Researcher: The target is a YlxR domain-containing protein from Bacillota, possibly a single domain of it. The binder is an antibody Fv.

Target: MKEKPLRLDCVNNIRKEKDSLLRIVLTPSGTVEVDPTGKMNGRGAYLTPDTQTLEKAIKTKRLEKTLGVVIDEKVYQKIRRYLVD

Starting design: VH: QVQLQQSGAELVKPGASVKLSCKASGYTLTNYYLQWVKQRPGQGLEWIGEIYLGNGDTNYNQKFKGKATLTVDTSSSTAYMQLSSLTSEDSAVYYCANLRPPGAYWGQGTTLTVSS VL: DVVMTQTPLSLPVSLGDQASISCRSSQSLNPYFTPFTLHWYLQKPGQSPKLLIYKGSNRASGVPDRFSGSGSGTDFTLKISRVEAEDLGVYFCSQRSPDGVTFGGGTKLEIK

Backbone model:
Amino acid sequence: MKEKPLRLDCVNNIRKEKDSLLRIVLTPSGTVEVDPTGKMNGRGAYLTPDTQTLEKAIKTKRLEKTLGVVIDEKVYQKIRRYLVD
Amino acid sequence: QVQLQQSGAELVKPGASVKLSCKASGYTLTNYYLQWVKQRPGQGLEWIGEIYLGNGDTNYNQKFKGKATLTVDTSSSTAYMQLSSLTSEDSAVYYCANLRPPGAYWGQGTTLTVSS
Amino acid sequence: DVVMTQTPLSLPVSLGDQASISCRSSQSLNPYFTPFTLHWYLQKPGQSPKLLIYKGSNRASGVPDRFSGSGSGTDFTLKISRVEAEDLGVYFCSQRSPDGVTFGGGTKLEIK
């Protein structure tokens, strides 16, 4: 019996357990934040938190396209602190 | 094989500043944080802070804000740590390290002695 | 701040004994991608620390299989199945989080 929710890794276009993904949120106030607990209000996008996936996200602008907003370099730098590799 | 080569031992007077260096050899490390760690004789390891080698972004242990300043010269893959207003409490071995597994590397350490 | 508490502080053993070192974190290190960064280092006398075990249980390159890491959540253990003379030194656990790195206080392995 499967008890764990799945989310789409928007960069690699694969579904994975939510617990293996980092959530990036567009908040109701219009800011883009890293949401490591998954509890922040707003529209979320998920990615696998490894270097290869983040570099692909930056190159393809996949997070920006998914959230519908330009993402500041400071947000990408904060994501780098959460990478598992 | 990547190695981190640190600058030589320093003997300095209280109240002075010193600048320590850490150079990556073998390969250029631009997409990683480099950490600085303090170890006093017979004591454990204390994380000072980190710097992203690609752009100089820093993150400090609150305890070392105002004491340590981290910089990087990206063209030479050399990181620097300046320690200011030195006291005897700053006498220690200072390591630079890349703590990102599986390829974690530690420099050989730089001994700093603060003495009148 | 994530506090790492390491026990024992000193571990005297005979050659060939099994040794076990404990590390506890003040916060869970495990779930969600972020961040599971518990690692073990060995600092031999007169040397820099050297990576031994990463991400709880993975042996670094060149580390003998007599070293094993286990645990999850807040409780982690390093085991040495048969202590050899070259295993002397101080063992440190560490974690990496977005706020930085913290280390355990160290465990000195001493051969009797």

Where does it sit?

Modeller: All structures and binding effects here are computed, not measured. VH meets helical residues Q77, R80 and R81, plus T51 and D85. VL meets Y82, P49 and the stretch from D19 to L22. Numbering is sequential along each chain, and residues without VH or VL are the target's.

Researcher: VH Y33 hydrogen-bonds to Q77 and R81, and VL P98 rests on Y82. Do VH Y33D and VL P98N tighten binding?

Modeller: Yes, predicted binding is much tighter, making this the working design. The pose shifts, and VH D33 and VH E50 form salt bridges with R81. VL N98 hydrogen-bonds to Y82 and the V34 backbone. Unlike proline, asparagine can donate hydrogen bonds, which may help, though neither replacement is tested alone.

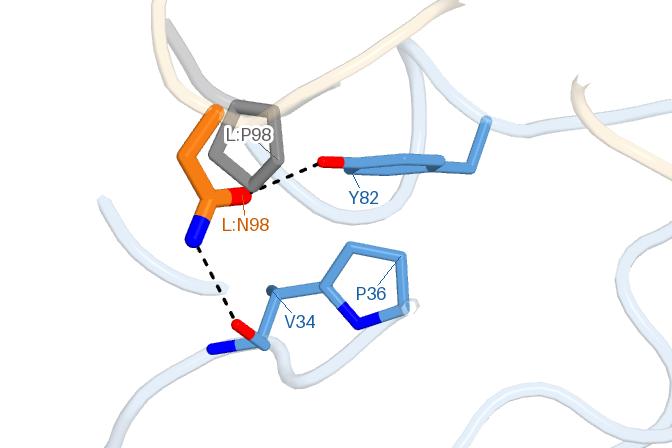
VL P98N near V34, P36 and Y82, with the old side chain gray, the new orange and target residues blue. The close-ups each come from a single predicted structure, whose polar contacts are dashed; some don't hold up in repeat predictions, and the text doesn't count them.

Researcher: VH Y52 packs against Q77 and R80, and VL R96 against R81 and Y82. Would VH Y52I with VL R96I be preferred?

Modeller: No, the predictions strongly favor the working design. No reliable pose emerges, so contacts cannot explain why.

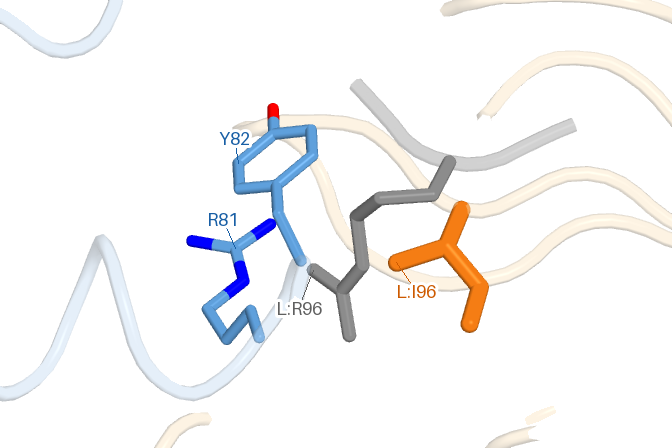
VL R96I with R81 and Y82.

Researcher: VH D33 pairs with R81, while VH R100, in CDR-H3, contacts T51 and L83. Do VH D33Y and VH R100K improve complementarity?

Modeller: Yes, modelled binding improves, and both carry forward. The restored tyrosine lies against Q77, R80 and R81, hydrogen-bonding to Q77 and R81. VH K100 forms a salt bridge with D85. Broader helix coverage and the new charge pair probably outweigh the lost bridges to R81.

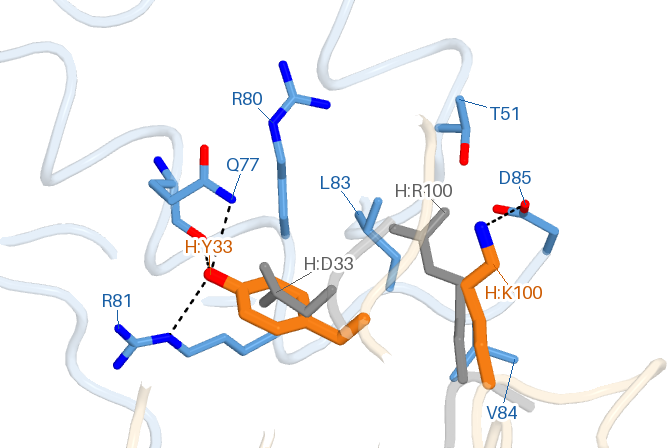
VH R100K and VH D33Y with Q77, R80, R81, L83 and D85.

Researcher: VH P102 sits against D85, and VL T37 against Y82. Are VH P102E and VL T37S favorable?

Modeller: Strongly unfavorable, as predicted. The pose moves and neither new residue keeps a steady contact. Glutamate may be repelled by D85, and serine lacks threonine's methyl for packing.

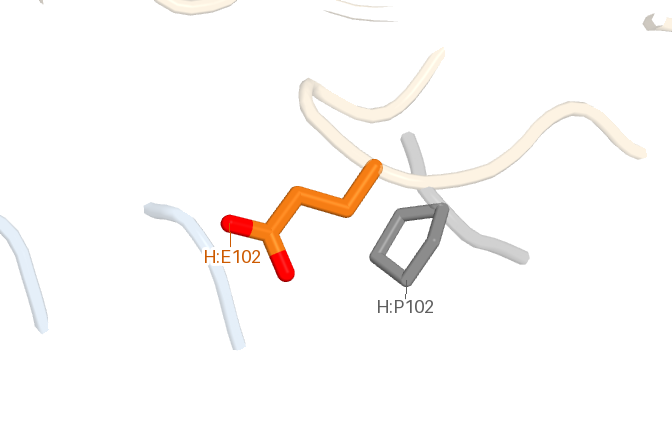
VH P102E, with no target residue close enough to draw.

Researcher: VL Y32 packs against P5 and K18, and the VL S97 backbone hydrogen-bonds to Y82. What happens to affinity with VL Y32H and VL S97V?

Modeller: Predicted affinity falls sharply. Histidine only grazes D19 and S20, and valine has no lasting contact. Losing both earlier footholds is the likely cost.

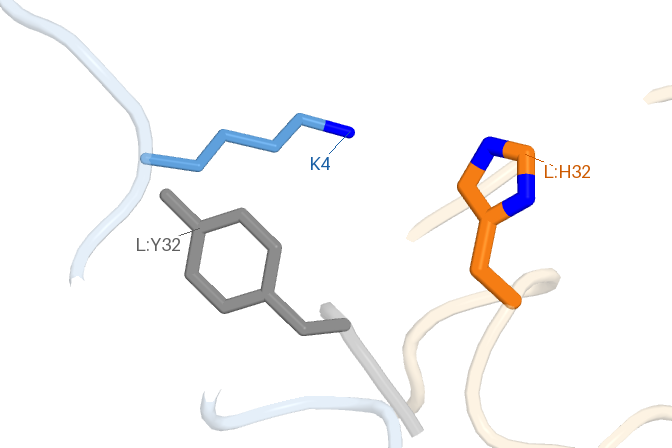
VL Y32H near K4.

Researcher: VH N59 touches R81, and framework residue VL Y54 touches V84. Do VH N59A and VL Y54I give tighter binding?

Modeller: No, computed binding is much weaker. Alanine scarcely reaches R81, isoleucine loses V84, and the VH K100 bridge to D85 disappears. Both side chains may be too short.

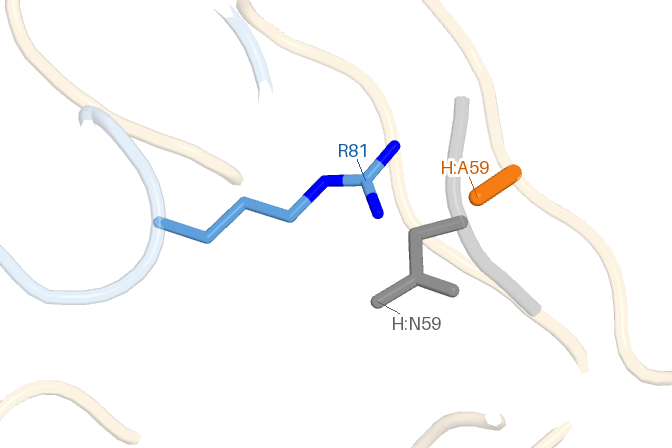
VH N59A beside R81.

Researcher: VH D57 touches Q77 and forms a salt bridge with R81. VL R96 hydrogen-bonds to the R81 backbone and packs against R81 and Y82. Would VH D57N with VL R96Y be preferred?

Modeller: No, the working design is predicted to bind far better. In a shifted pose, neutral asparagine keeps Q77 but loses the bridge, while tyrosine keeps R81 but loses Y82. Either loss could matter.

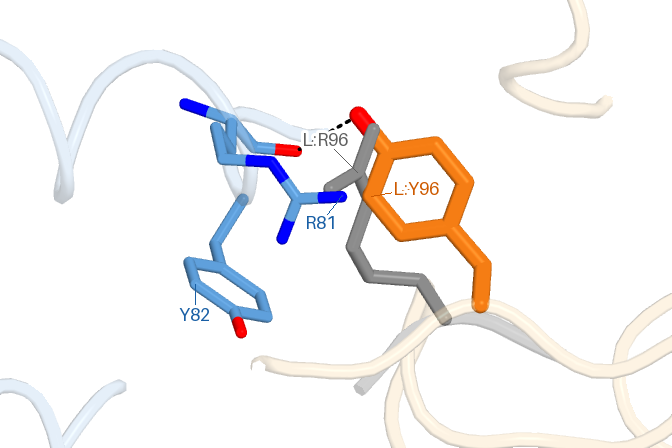
VL R96Y with R81 and Y82.

Researcher: In CDR-L1, VL F36 contacts S20 and P49, and VL T37 contacts Y82. Do VL F36Y and VL T37K improve the fit?

Modeller: No, modelled binding worsens greatly. The pose is too uncertain to assign contacts or a cause.

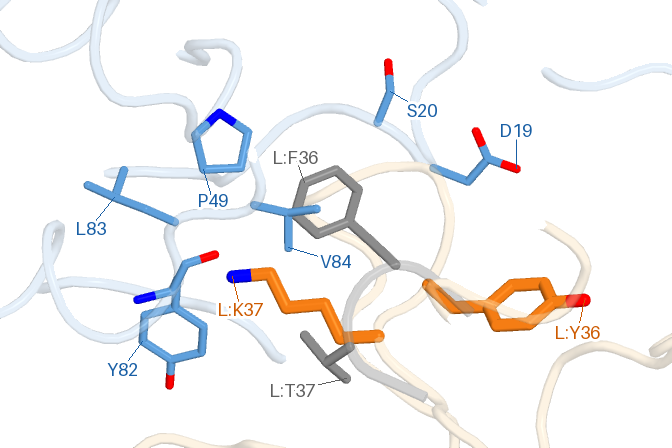
VL F36Y and VL T37K, laid onto the earlier pose, near S20, P49 and Y82.

Researcher: VH Y33 spans Q77, R80 and R81, VL F33 brushes D19, and VL F36 meets S20 and P49. Are VH Y33D, VL F33L and VL F36K favorable?

Modeller: They are predicted to be very unfavorable. The pose shifts, with aspartate reaching only R81, leucine on P36 and lysine on V84. Aspartate featured in an earlier gain, so lysine leaving the P49 patch may be important here.

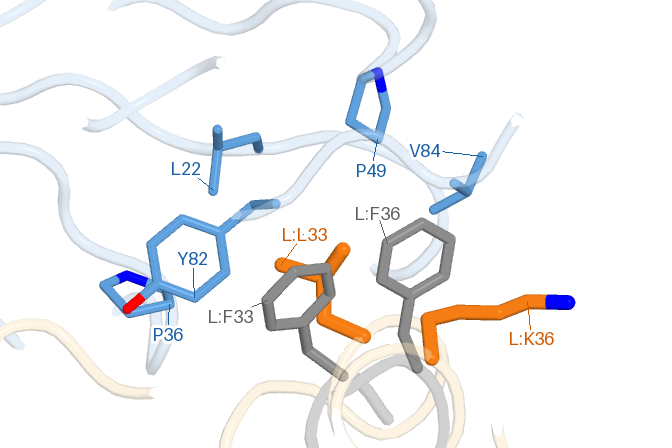
VL F33L and VL F36K with L22, P36, P49 and V84.

Researcher: VL Y32 lies against P5 and K18, and VL R96 against R81 and Y82. How does affinity respond to VL Y32R and VL R96Q?

Modeller: Predicted affinity falls. The binder repositions, arginine meets D19 and S20, and glutamine retains only R81. VH Y33 also loses its hydrogen bonds to Q77 and R81, which plausibly contributes.

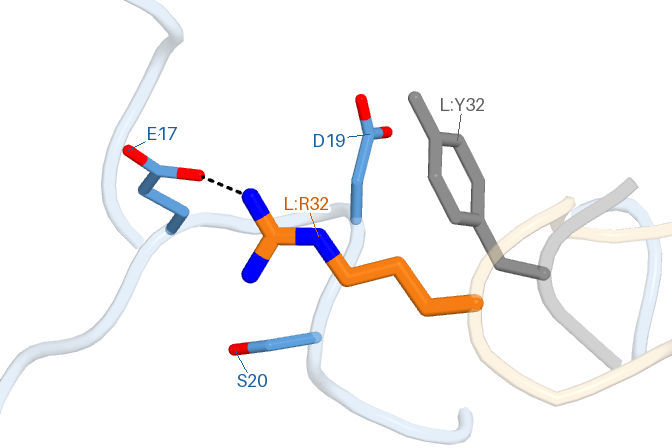
VL Y32R near E17, D19 and S20.

Researcher: VL Y32 contacts P5 and K18, VL F36 contacts S20 and P49, and VL T37 contacts Y82. Do VL Y32V, VL F36W and VL T37M tighten binding?

Modeller: No, expected binding is far weaker. Tryptophan adds T48 and V84, and methionine adds V84, but valine makes only glancing contacts. The extra bulk apparently fails to compensate for the lost tyrosine.

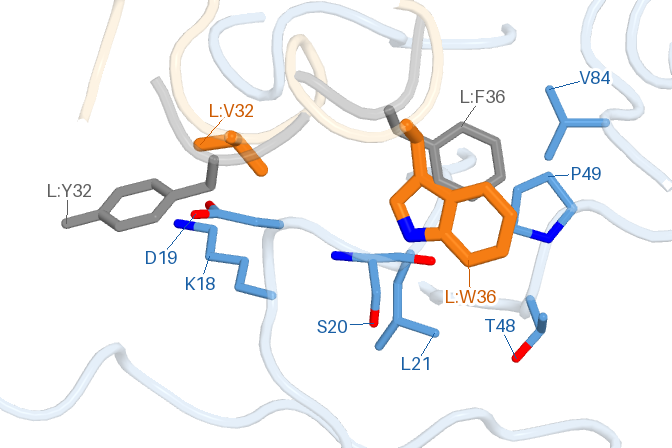
VL F36W and VL Y32V with D19, S20, T48, P49 and V84.

Researcher: VH D57 pairs with R81, VL S28 skims K39, and VL Y32 meets P5 and K18. Would VH D57Q, VL S28D and VL Y32D be preferred?

Modeller: No, the working design is far ahead in predicted binding. VL D28 packs against K39 and VL D32 pairs with K2, but glutamine loses the R81 bridge. Charge pairs with flexible lysines may be poor compensation for that bridge and the tyrosine.

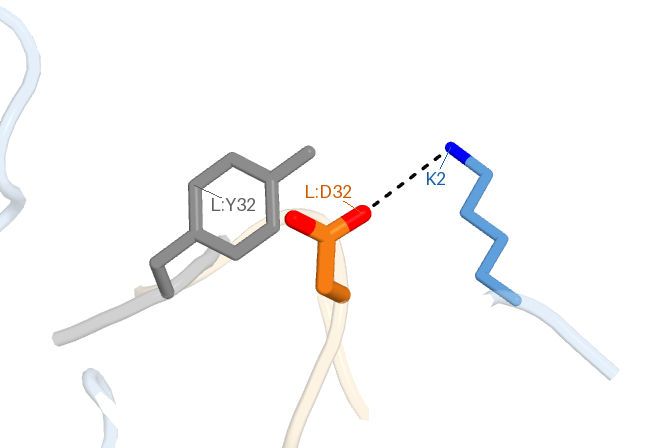
VL Y32D beside K2.

Researcher: VH Y52 contacts Q77 and R80, VH N55 hydrogen-bonds to Q77, and the VL S97 backbone bonds to Y82. Do VH Y52F, VH N55H and VL S97T improve complementarity?

Modeller: No, computed binding worsens substantially. Both hydrogen bonds survive, though VH F52 and VH Y33 no longer pack against Q77. These modest changes do not fully explain the drop.

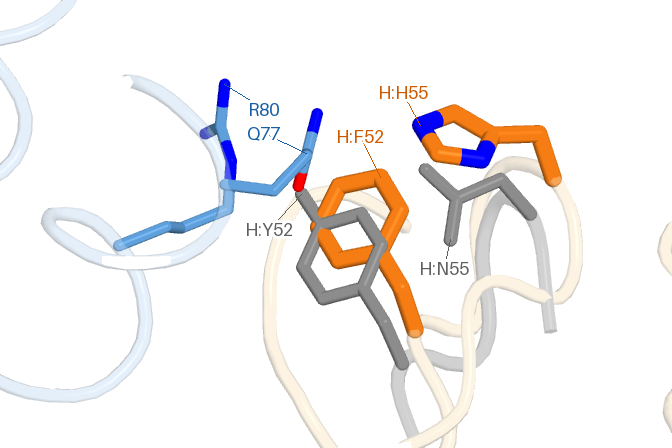
VH Y52F and VH N55H with Q77 and R80.

Researcher: VH Y33 covers Q77, R80 and R81, and VL S97 bonds to Y82. Is VH Y33L with VL S97T favorable?

Modeller: Markedly unfavorable, by prediction. Leucine touches only R81, and threonine hardly reaches Y82. Leucine offers neither tyrosine's hydroxyl nor aspartate's charge, which probably hurts on this polar helix.

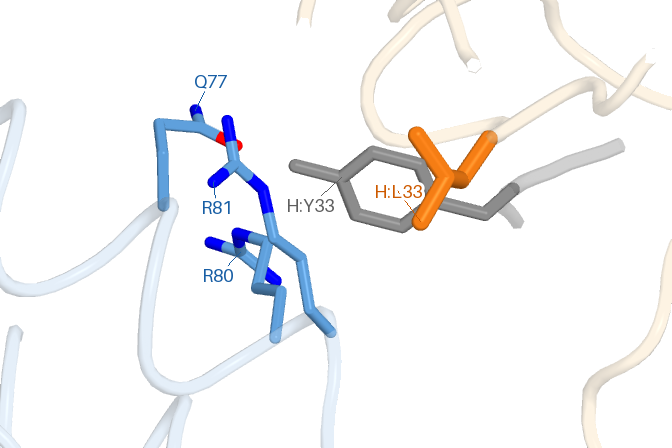
VH Y33L with Q77, R80 and R81.

Researcher: VL N30 grazes P36 and T37, VL F33 grazes D19, and VL F36 packs against S20 and P49. What do VL N30T, VL F33L and VL F36M do to affinity?

Modeller: Predicted affinity rises, and all three join the working design. Methionine packs against L21, L22 and P49, while the VL L33 and VL T34 backbones hydrogen-bond to D19. Threonine at VL 30 stays peripheral. A flexible hydrophobic side chain may let the loop settle, although the credit is shared.

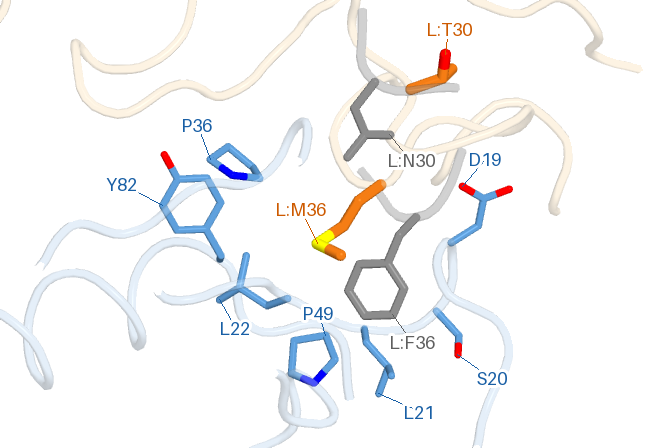
VL F36M and VL N30T with D19, L21, L22, P36 and P49.

Researcher: VH P102 rests on D85, and VL R96 contacts Y82 and the R81 backbone. Do VH P102K and VL R96Y give tighter binding?

Modeller: No, modelled binding is much weaker. The pose changes, lysine merely brushes V84 without pairing with D85, and tyrosine keeps only R81 packing. With both charges faring poorly at VH 102, proline's shape may be what counts.

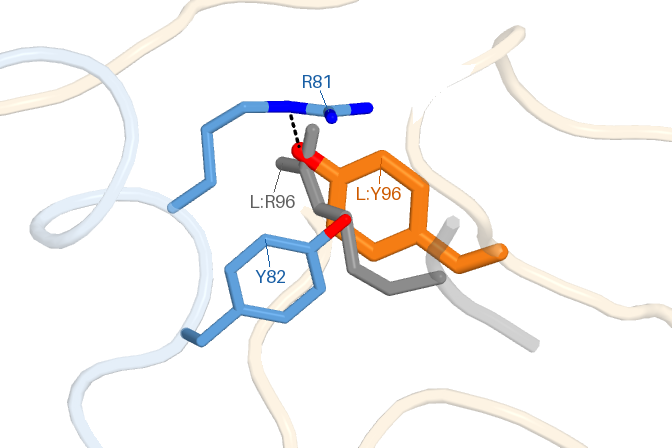
VL R96Y with R81 and Y82.

Researcher: Which design is best overall?

Modeller: The one carrying VH R100K and VL N30T, F33L, F36M and P98N. It is predicted to bind far better than the start, with a confidently modelled interface.

Final design: VH: QVQLQQSGAELVKPGASVKLSCKASGYTLTNYYLQWVKQRPGQGLEWIGEIYLGNGDTNYNQKFKGKATLTVDTSSSTAYMQLSSLTSEDSAVYYCANLKPPGAYWGQGTTLTVSS VL: DVVMTQTPLSLPVSLGDQASISCRSSQSLTPYLTPMTLHWYLQKPGQSPKLLIYKGSNRASGVPDRFSGSGSGTDFTLKISRVEAEDLGVYFCSQRSNDGVTFGGGTKLEIK

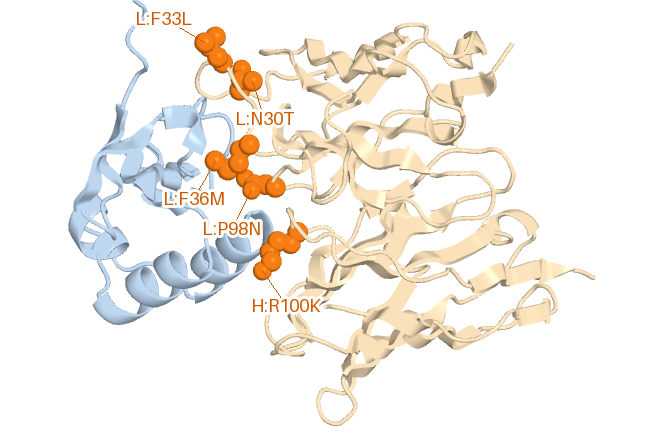
The whole final complex, target pale blue and binder pale orange, with side chains that differ from the start as orange spheres.

Researcher: What does this target want from a binder?

Modeller: The predictions favor tyrosines at VH 33 and 52 against Q77 and R80, with acidic VH D57 pairing with R81. Around Y82, they favor hydrogen bonding from VL S97 and VL N98 and packing from VL R96 and VL T37. From L83 to D85, they favor VH K100, prolines at VH 101 and 102, and aromatic VL Y54. In CDR-L1, they favor VL Y32 on P5, backbone bonds to D19, and flexible, hydrophobic VL M36 against L21, L22 and P49.

They argue against replacing VL Y32, VL R96 or VL S97, neutralizing VH D57, or putting charge at VH 102 or VL 36. Every design combines replacements, so these single-position preferences remain inferences.